Designing a minibinder for a Moraxella UPF0033 protein

An arginine on a helix offers a binder two things at once: a positive tip for a salt bridge and a long stem to pack against. It marks the site on our target, a UPF0033 domain-containing protein from Moraxella, along with a lysine, several leucines and a loop bearing a cysteine and a proline.

Target sequence: MPHTLFDSVDTAEQSLLEQALTQAVATHGLDMATVSHFFDARHLPCPMPLLKAKLTLRLVADGHALYLIATDKNSQHDLVAFCQKNGHSVHAWQSGQDDAMLYHFLIFKSSSNQSQPKHFYKFYQA

Starting binder, 65 residues: SFEEEIDRIFERLAEEKKEILERMIEEIRRRGAEGSPRGEAAILALMMMIDVVEVLRDWRRRQRQ

Co-folded model of the target and the binder:
Amino acid sequence: MPHTLFDSVDTAEQSLLEQALTQAVATHGLDMATVSHFFDARHLPCPMPLLKAKLTLRLVADGHALYLIATDKNSQHDLVAFCQKNGHSVHAWQSGQDDAMLYHFLIFKSSSNQSQPKHFYKFYQA
Amino acid sequence: SFEEEIDRIFERLAEEKKEILERMIEEIRRRGAEGSPRGEAAILALMMMIDVVEVLRDWRRRQRQ
Repeated sequence: MPHTLFDSVDTAEQSLLEQALTQAVATHGLDMATVSHFFDARHLPCPMPLLKAKLTLRLVADGHALYLIATDKNSQHDLVAFCQKNGHSVHAWQSGQDDAMLYHFLIFKSSSNQSQPKHFYKFYQA
Repeated sequence: SFEEEIDRIFERLAEEKKEILERMIEEIRRRGAEGSPRGEAAILALMMMIDVVEVLRDWRRRQRQ
């Protein structure tokens, strides 16, 4: 876990976010060292969580990840659809209940120039 | 209607701003400046401006339907 990932969040909440991210990384067999960016989009209305995800992903290196949290209920659909359209892997989950619901996203940056499966596949089949 | 005219104005502005930003990126690349630190920073900033335009235009379209 990078020391500065959650610097923008209160100390008490840092522990909760660390636990949530650690559990998600373990659950999906991922490498914590690849999570390079975090954005707190809580209390931002649609479409701001999507905008912040898109902007922050411009700063994320290929094969690295953005962890984002939001409270707007439309964010799960918006962010998953955005990731699918752009070929980004996304792990989305919820915590809390009702009016305290928190939406979590772990988004892995895909290279727009990366066609390795296509190029690699053509090489082997040719 | 006035609402329809406002919608058309926003669509036109979004298209025009996106086109201008794309042309600015292409000019930086045409001049061979994309590999310099200043050129890379400029392209990144212009791409982020395009992101804003696209997300807001798409959000506005959803508000209409």

The binder meets the target with its second helix. Its Leu44, Met47 and Met48 gather around target Arg58, with Met48 also reaching target Leu55 and Leu59. Binder Asp51 forms salt bridges to target Lys54 and Arg58, and binder Glu54 pairs with the same lysine. Farther along, the binder's Val52, Val55 and Trp59 together cover target Cys46, Pro47, Leu50 and Leu51.

All structures and outcomes here are computed predictions, unverified by experiment. Each mutant is built on the running best, initially the starting binder.

1. Problem: Are Ile9→Glu, Ala14→Ser, Met47→Gln and Trp59→His worth making in the binder? Solution: Probably not; binding is predicted to fall. The mutant has no reliable pose, so only the old contacts can guide us. Met47 lies against target Arg58 and Trp59 covers target Cys46 and Pro47, a patch that the smaller, more polar histidine may cover poorly.

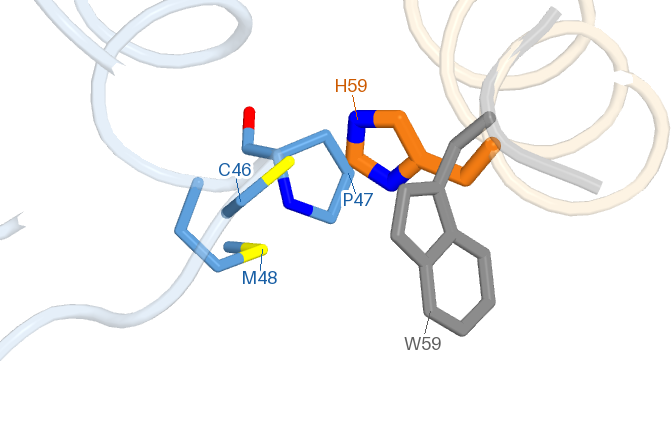
Trp59→His laid onto the earlier pose near target Cys46, Pro47 and Met48, with the old side chain gray, the new one orange and target residues blue. Only one of the repeated predictions is pictured each time, with dashes for its possible hydrogen bonds; the text follows the consensus of the predictions, so the two can differ.

2. Problem: Do Leu44→Ser, Met48→Arg and Arg62→Asn improve recognition of the target? Solution: No, predicted recognition is far worse, and no convincing pose emerges. Serine offers target Arg58 less surface than leucine does. Arginine at binder position 48 would bring a positive charge beside that same residue and target Leu55 and Leu59, probably a poor match for all three.

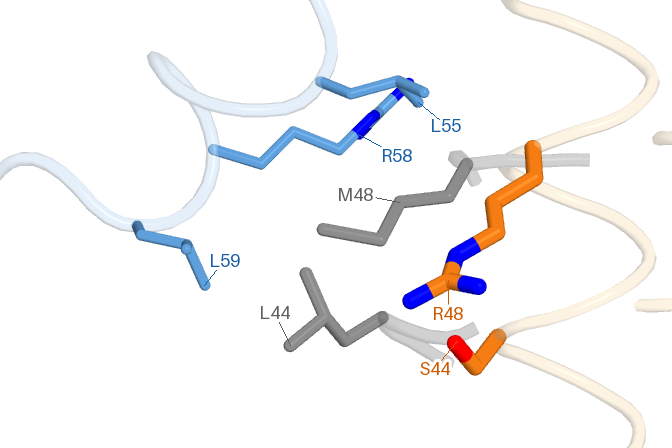
Met48→Arg and Leu44→Ser with target Leu55, Arg58 and Leu59.

3. Problem: If we introduce Glu16→Leu, Ile20→Glu, Met47→Lys and Leu56→Phe, does binding go down? Solution: Yes, it is predicted to drop. Phe56 gains packing against target Pro47 and Leu51, but binder Trp59 loses target Cys46. Lys47 still rests on target Arg58, now bringing like charges together. Repulsion is a plausible cost, though the two mutations away from the interface may also matter.

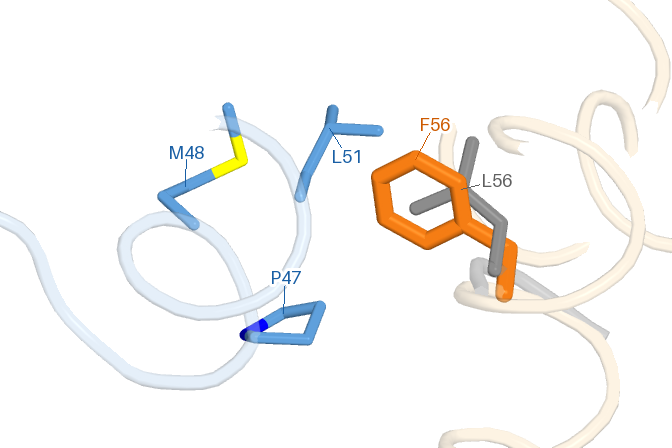
Leu56→Phe with target Pro47, Met48 and Leu51.

4. Problem: Are Ala14→Ser, Glu40→Lys, Met47→Lys and Asp58→Glu tolerated without loss of affinity? Solution: No, predicted affinity falls. Of these four binder positions, only 47 is in steady contact with the target. Lysine again replaces a neutral side chain beside target Arg58, which strengthens the case for repulsion without isolating it.

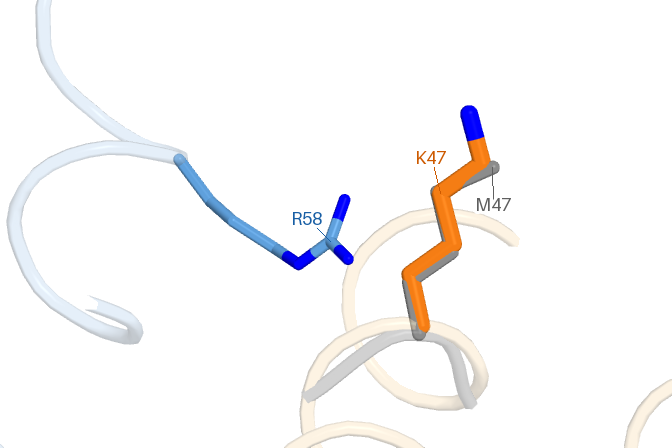
Met47→Lys beside target Arg58.

5. Problem: Gain, loss or no change from Leu44→Phe, Met48→Ile, Asp51→His and Leu56→Phe? Solution: A large predicted loss, with no dependable pose. Histidine lacks the negative charge with which Asp51 bridges target Lys54 and Arg58. Branched isoleucine may also fit the target's leucines less well than flexible methionine, and the blame cannot be divided.

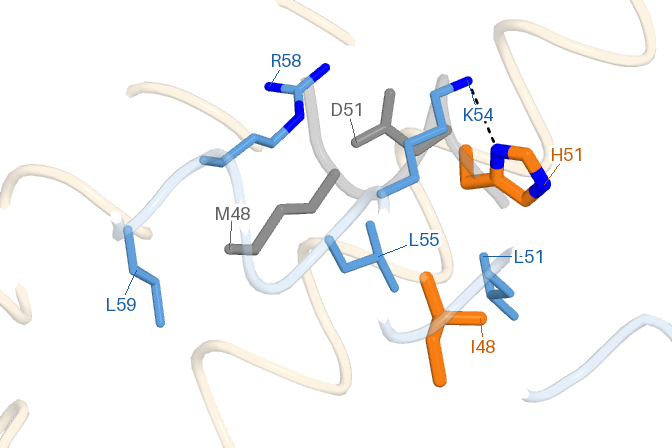
Asp51→His and Met48→Ile with target Leu51, Lys54, Leu55, Arg58 and Leu59.

6. Problem: Is it worth trying Val55→Met, Trp59→Asn and Arg62→Trp? Solution: Probably not; binding is predicted to fall steeply, and the mutant cannot be placed with confidence. In the running best, Val55 sits against target Pro47, Leu50 and Leu51. A longer methionine may crowd that spot, while asparagine gives up the broad ring that covers the target's loop.

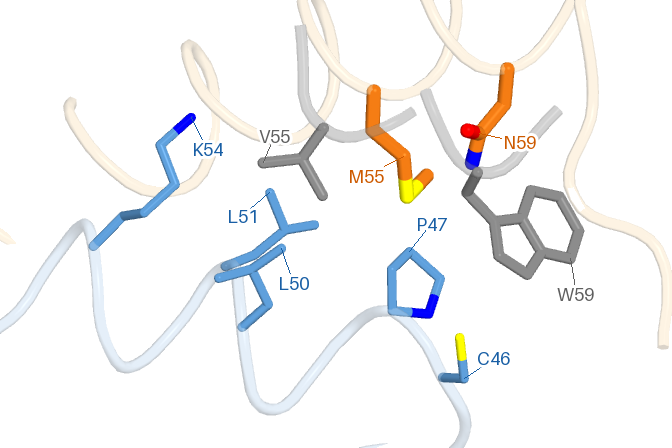
Val55→Met and Trp59→Asn with target Cys46, Pro47, Leu50, Leu51 and Lys54.

7. Problem: Do Glu4→Arg, Met24→Arg and Leu56→Phe confer better recognition? Solution: Yes, predicted recognition improves, and all three enter the running best. Leu56 only grazes target Pro47, whereas Phe56 packs against it, and aromatic rings generally suit proline. Binder Asp51 also gains packing against target Arg58. Neither new arginine steadily touches the target, but Phe56 also appears in two losing mutants, so it cannot take sole credit.

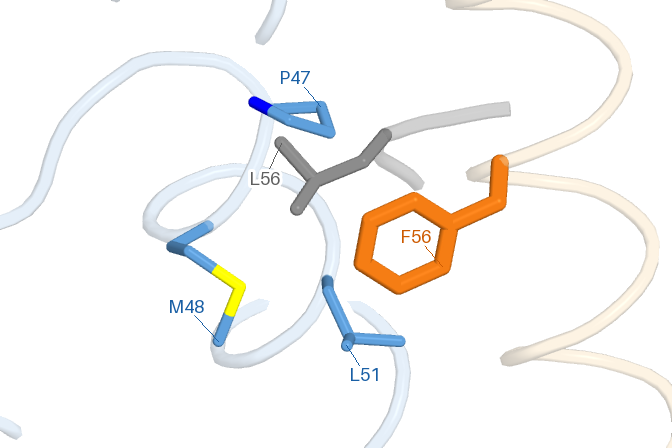
Leu56→Phe near target Pro47, Met48 and Leu51.

8. Problem: If we make Glu5→Ile, Glu40→Lys, Met47→Gln and Trp59→His, does binding weaken? Solution: Yes, modelled binding drops, and the binder takes a different pose. His59 keeps target Cys46, reaches target Asn74 and hydrogen-bonds to target Asp78, but leaves the proline. Gln47 leaves target Arg58 and merely brushes target Lys54. The new polar contacts apparently do not repay the lost packing.

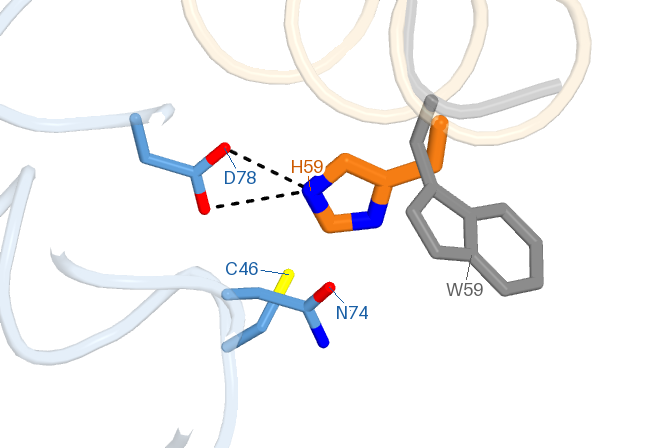
Trp59→His with target Cys46, Asn74 and Asp78, the old binder laid onto the new pose.

9. Problem: Can the binder take Asp7→Leu, Glu22→Arg, Arg38→Glu and Glu40→Lys without losing affinity? Solution: Yes, predicted affinity is about the same, and the running best stays. Among these positions, only a faint touch between Glu40 and target Phe120 disappears. Even three charge reversals can have little net effect when they lie outside the main interface.

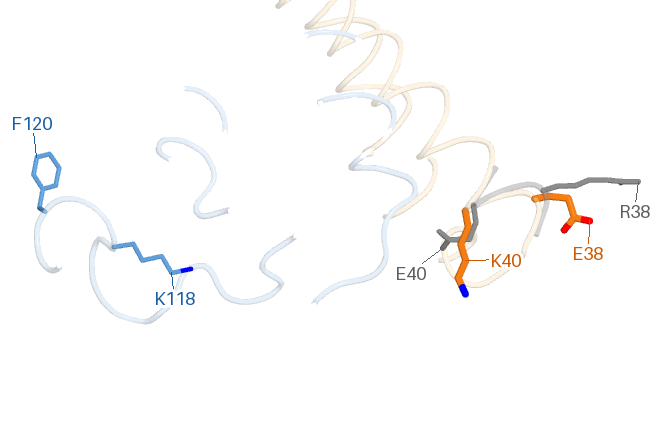
Glu40→Lys and Arg38→Glu with target Lys118 and Phe120.

10. Problem: Gain, loss or no change from Ala33→Leu, Gly35→Asn, Glu40→Lys and Met47→Glu? Solution: Essentially no predicted change, so none is kept. The pose shifts, and Glu47 adds a salt bridge to target Arg58 while still packing against it. Perhaps the bridge adds little because that arginine already has a partner in binder Asp51.

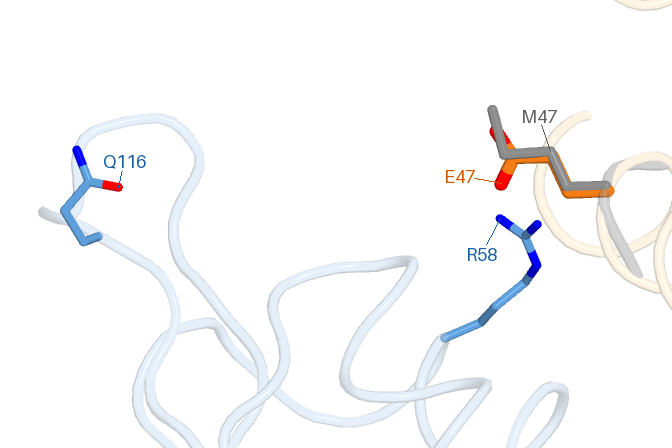
Met47→Glu with target Arg58 and Gln116.

11. Problem: Would Arg31→Asn, Gly35→Tyr and Leu44→Tyr be worthwhile? Solution: Probably not; a large fall in binding is predicted. Tyr44 keeps target Arg58 and adds target Leu59 and Phe120, but binder Met48 loses its hold on both Arg58 and Leu59. The bulky ring may be displacing a useful neighbor. The other two mutations make no steady target contact, though they could disturb the turn between the binder's helices.

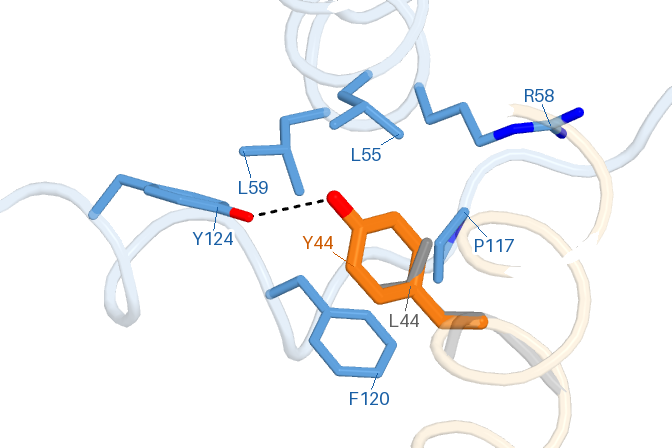
Leu44→Tyr with target residues including Leu55, Arg58, Leu59 and Phe120, the old binder laid onto the new pose.

12. Problem: Is the target better recognized after Leu13→Ile, Glu16→Arg, Met47→Leu and Arg64→Asn? Solution: Yes, predicted recognition improves, and all four are carried forward. The pose shifts, with Leu47 lying against target Arg58 as methionine did, while the other three make no steady target contact. Leucine has less flexibility to lose on binding, but the contacts alone do not explain the gain.

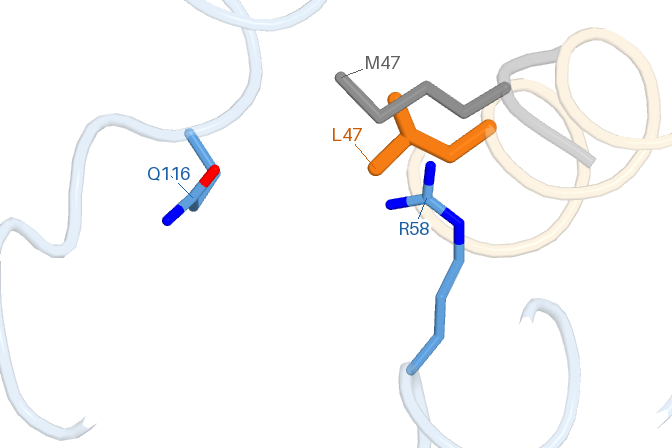
Met47→Leu with target Arg58 and Gln116.

13. Problem: If we introduce Leu44→Lys, Asp51→Ser and Arg62→Leu, does binding go down? Solution: Yes, it is predicted to drop sharply, leaving no trustworthy pose. The mutations remove the charges behind Asp51's bridges to target Lys54 and Arg58, and behind the bridge Arg62 now makes to target Asp78. Lys44 would also put a positive charge near target Arg58, probably compounding the damage.

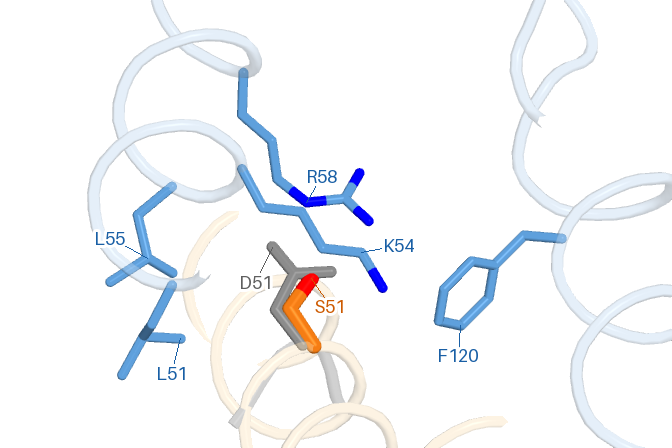
Asp51→Ser laid onto the earlier pose, with target Leu51, Lys54, Leu55, Arg58 and Phe120.

14. Problem: Are Glu3→Arg, Leu47→Gln, Arg57→Gln and Asp58→Glu tolerated? Solution: Yes, with predicted affinity roughly unchanged, so the running best stands. Gln47 lies against target Arg58 as leucine does, and the rest have no steady target contact. Since glutamine is acceptable here, suspicion in mutants 1 and 8 falls more heavily on their other shared mutation, Trp59→His.

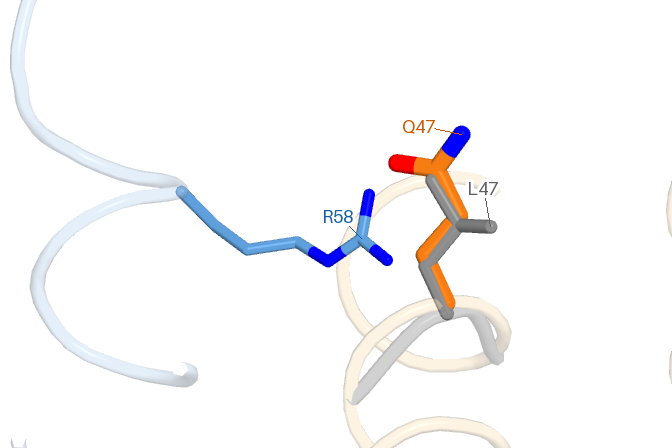
Leu47→Gln beside target Arg58.

15. Problem: Gain, loss or no change from Glu22→Phe, Leu44→Glu, Val52→Ile and Phe56→Met? Solution: A large predicted loss, and the pose becomes uncertain. Three packing residues change together: Leu44 on target Arg58, Val52 on target Leu51 and Phe56 on target Pro47. Any could be responsible, and offering the arginine an opposite charge is evidently not enough to compensate.

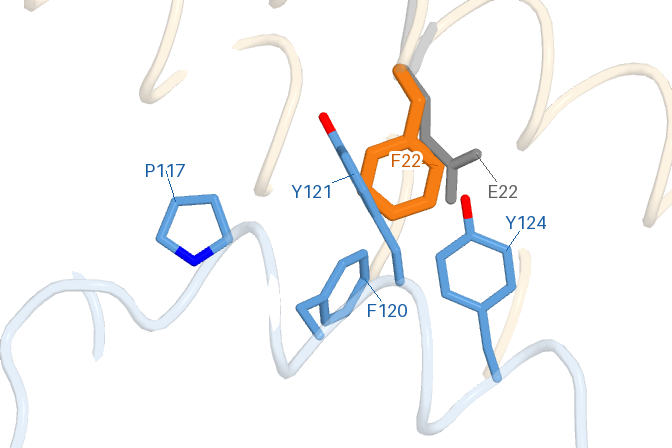
Glu22→Phe laid onto the earlier pose, with target Pro117, Phe120, Tyr121 and Tyr124.

16. Problem: Are Glu5→Ile, Asp7→Leu, Ala33→Leu and Ser36→Thr worth making? Solution: Probably, yes. A gain in binding is predicted, and all four are kept. Two lie in the binder's first helix and two in its loop, and none steadily touches the target before or after. The contacts do not explain this gain, though an effect on the binder's own fold is possible.

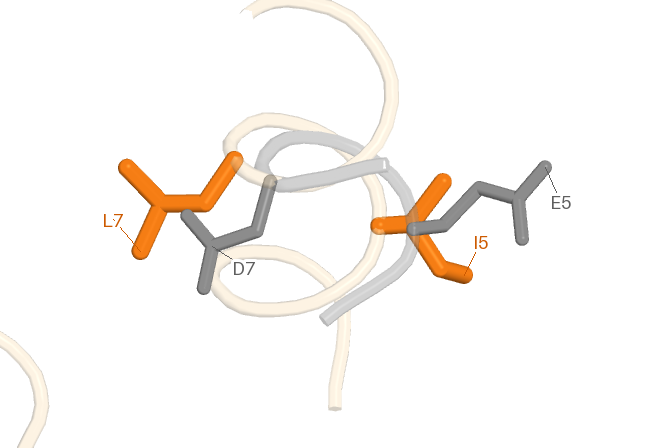
Glu5→Ile and Asp7→Leu, with no target residue close enough to draw.

The best design overall combines mutants 7, 12 and 16. It is predicted to bind far better than the start, with a confidently modelled interface.

Final binder: SFERIILRIFERIAERKKEILERRIEEIRRRGLEGTPRGEAAILALLMMIDVVEVFRDWRRRQNQ

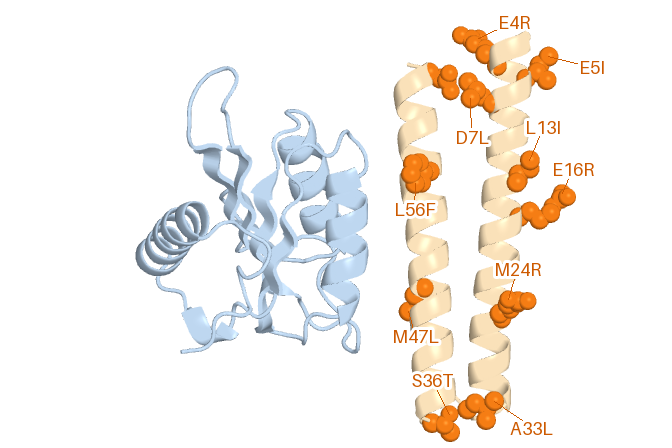
The whole final complex, with the target pale blue, the binder pale orange and side chains that differ from the start as orange spheres.

What does this target want from a binder? The predictions favor one helix presenting acidic side chains between two hydrophobic patches. In the middle, binder Asp51 bridges target Lys54 and Arg58, with binder Glu54 also pairing with the lysine. On one side, binder Leu44 and Met48 pack around target Arg58 and the nearby leucines. Every mutant that replaces Leu44, Met48 or Asp51 fares far worse, although always with other mutations present. Binder position 47 is more forgiving: leucine is in the best design, and methionine, glutamine and glutamate all appear workable.

On the other side, the predictions favor compact valines at binder positions 52 and 55 against target Leu51, and aromatic Phe56 and Trp59 over target Pro47. They argue against positive charges at binder positions 44, 47 and 48, a bulky ring at 44, loss of the acid at 51, and a smaller polar side chain at 59.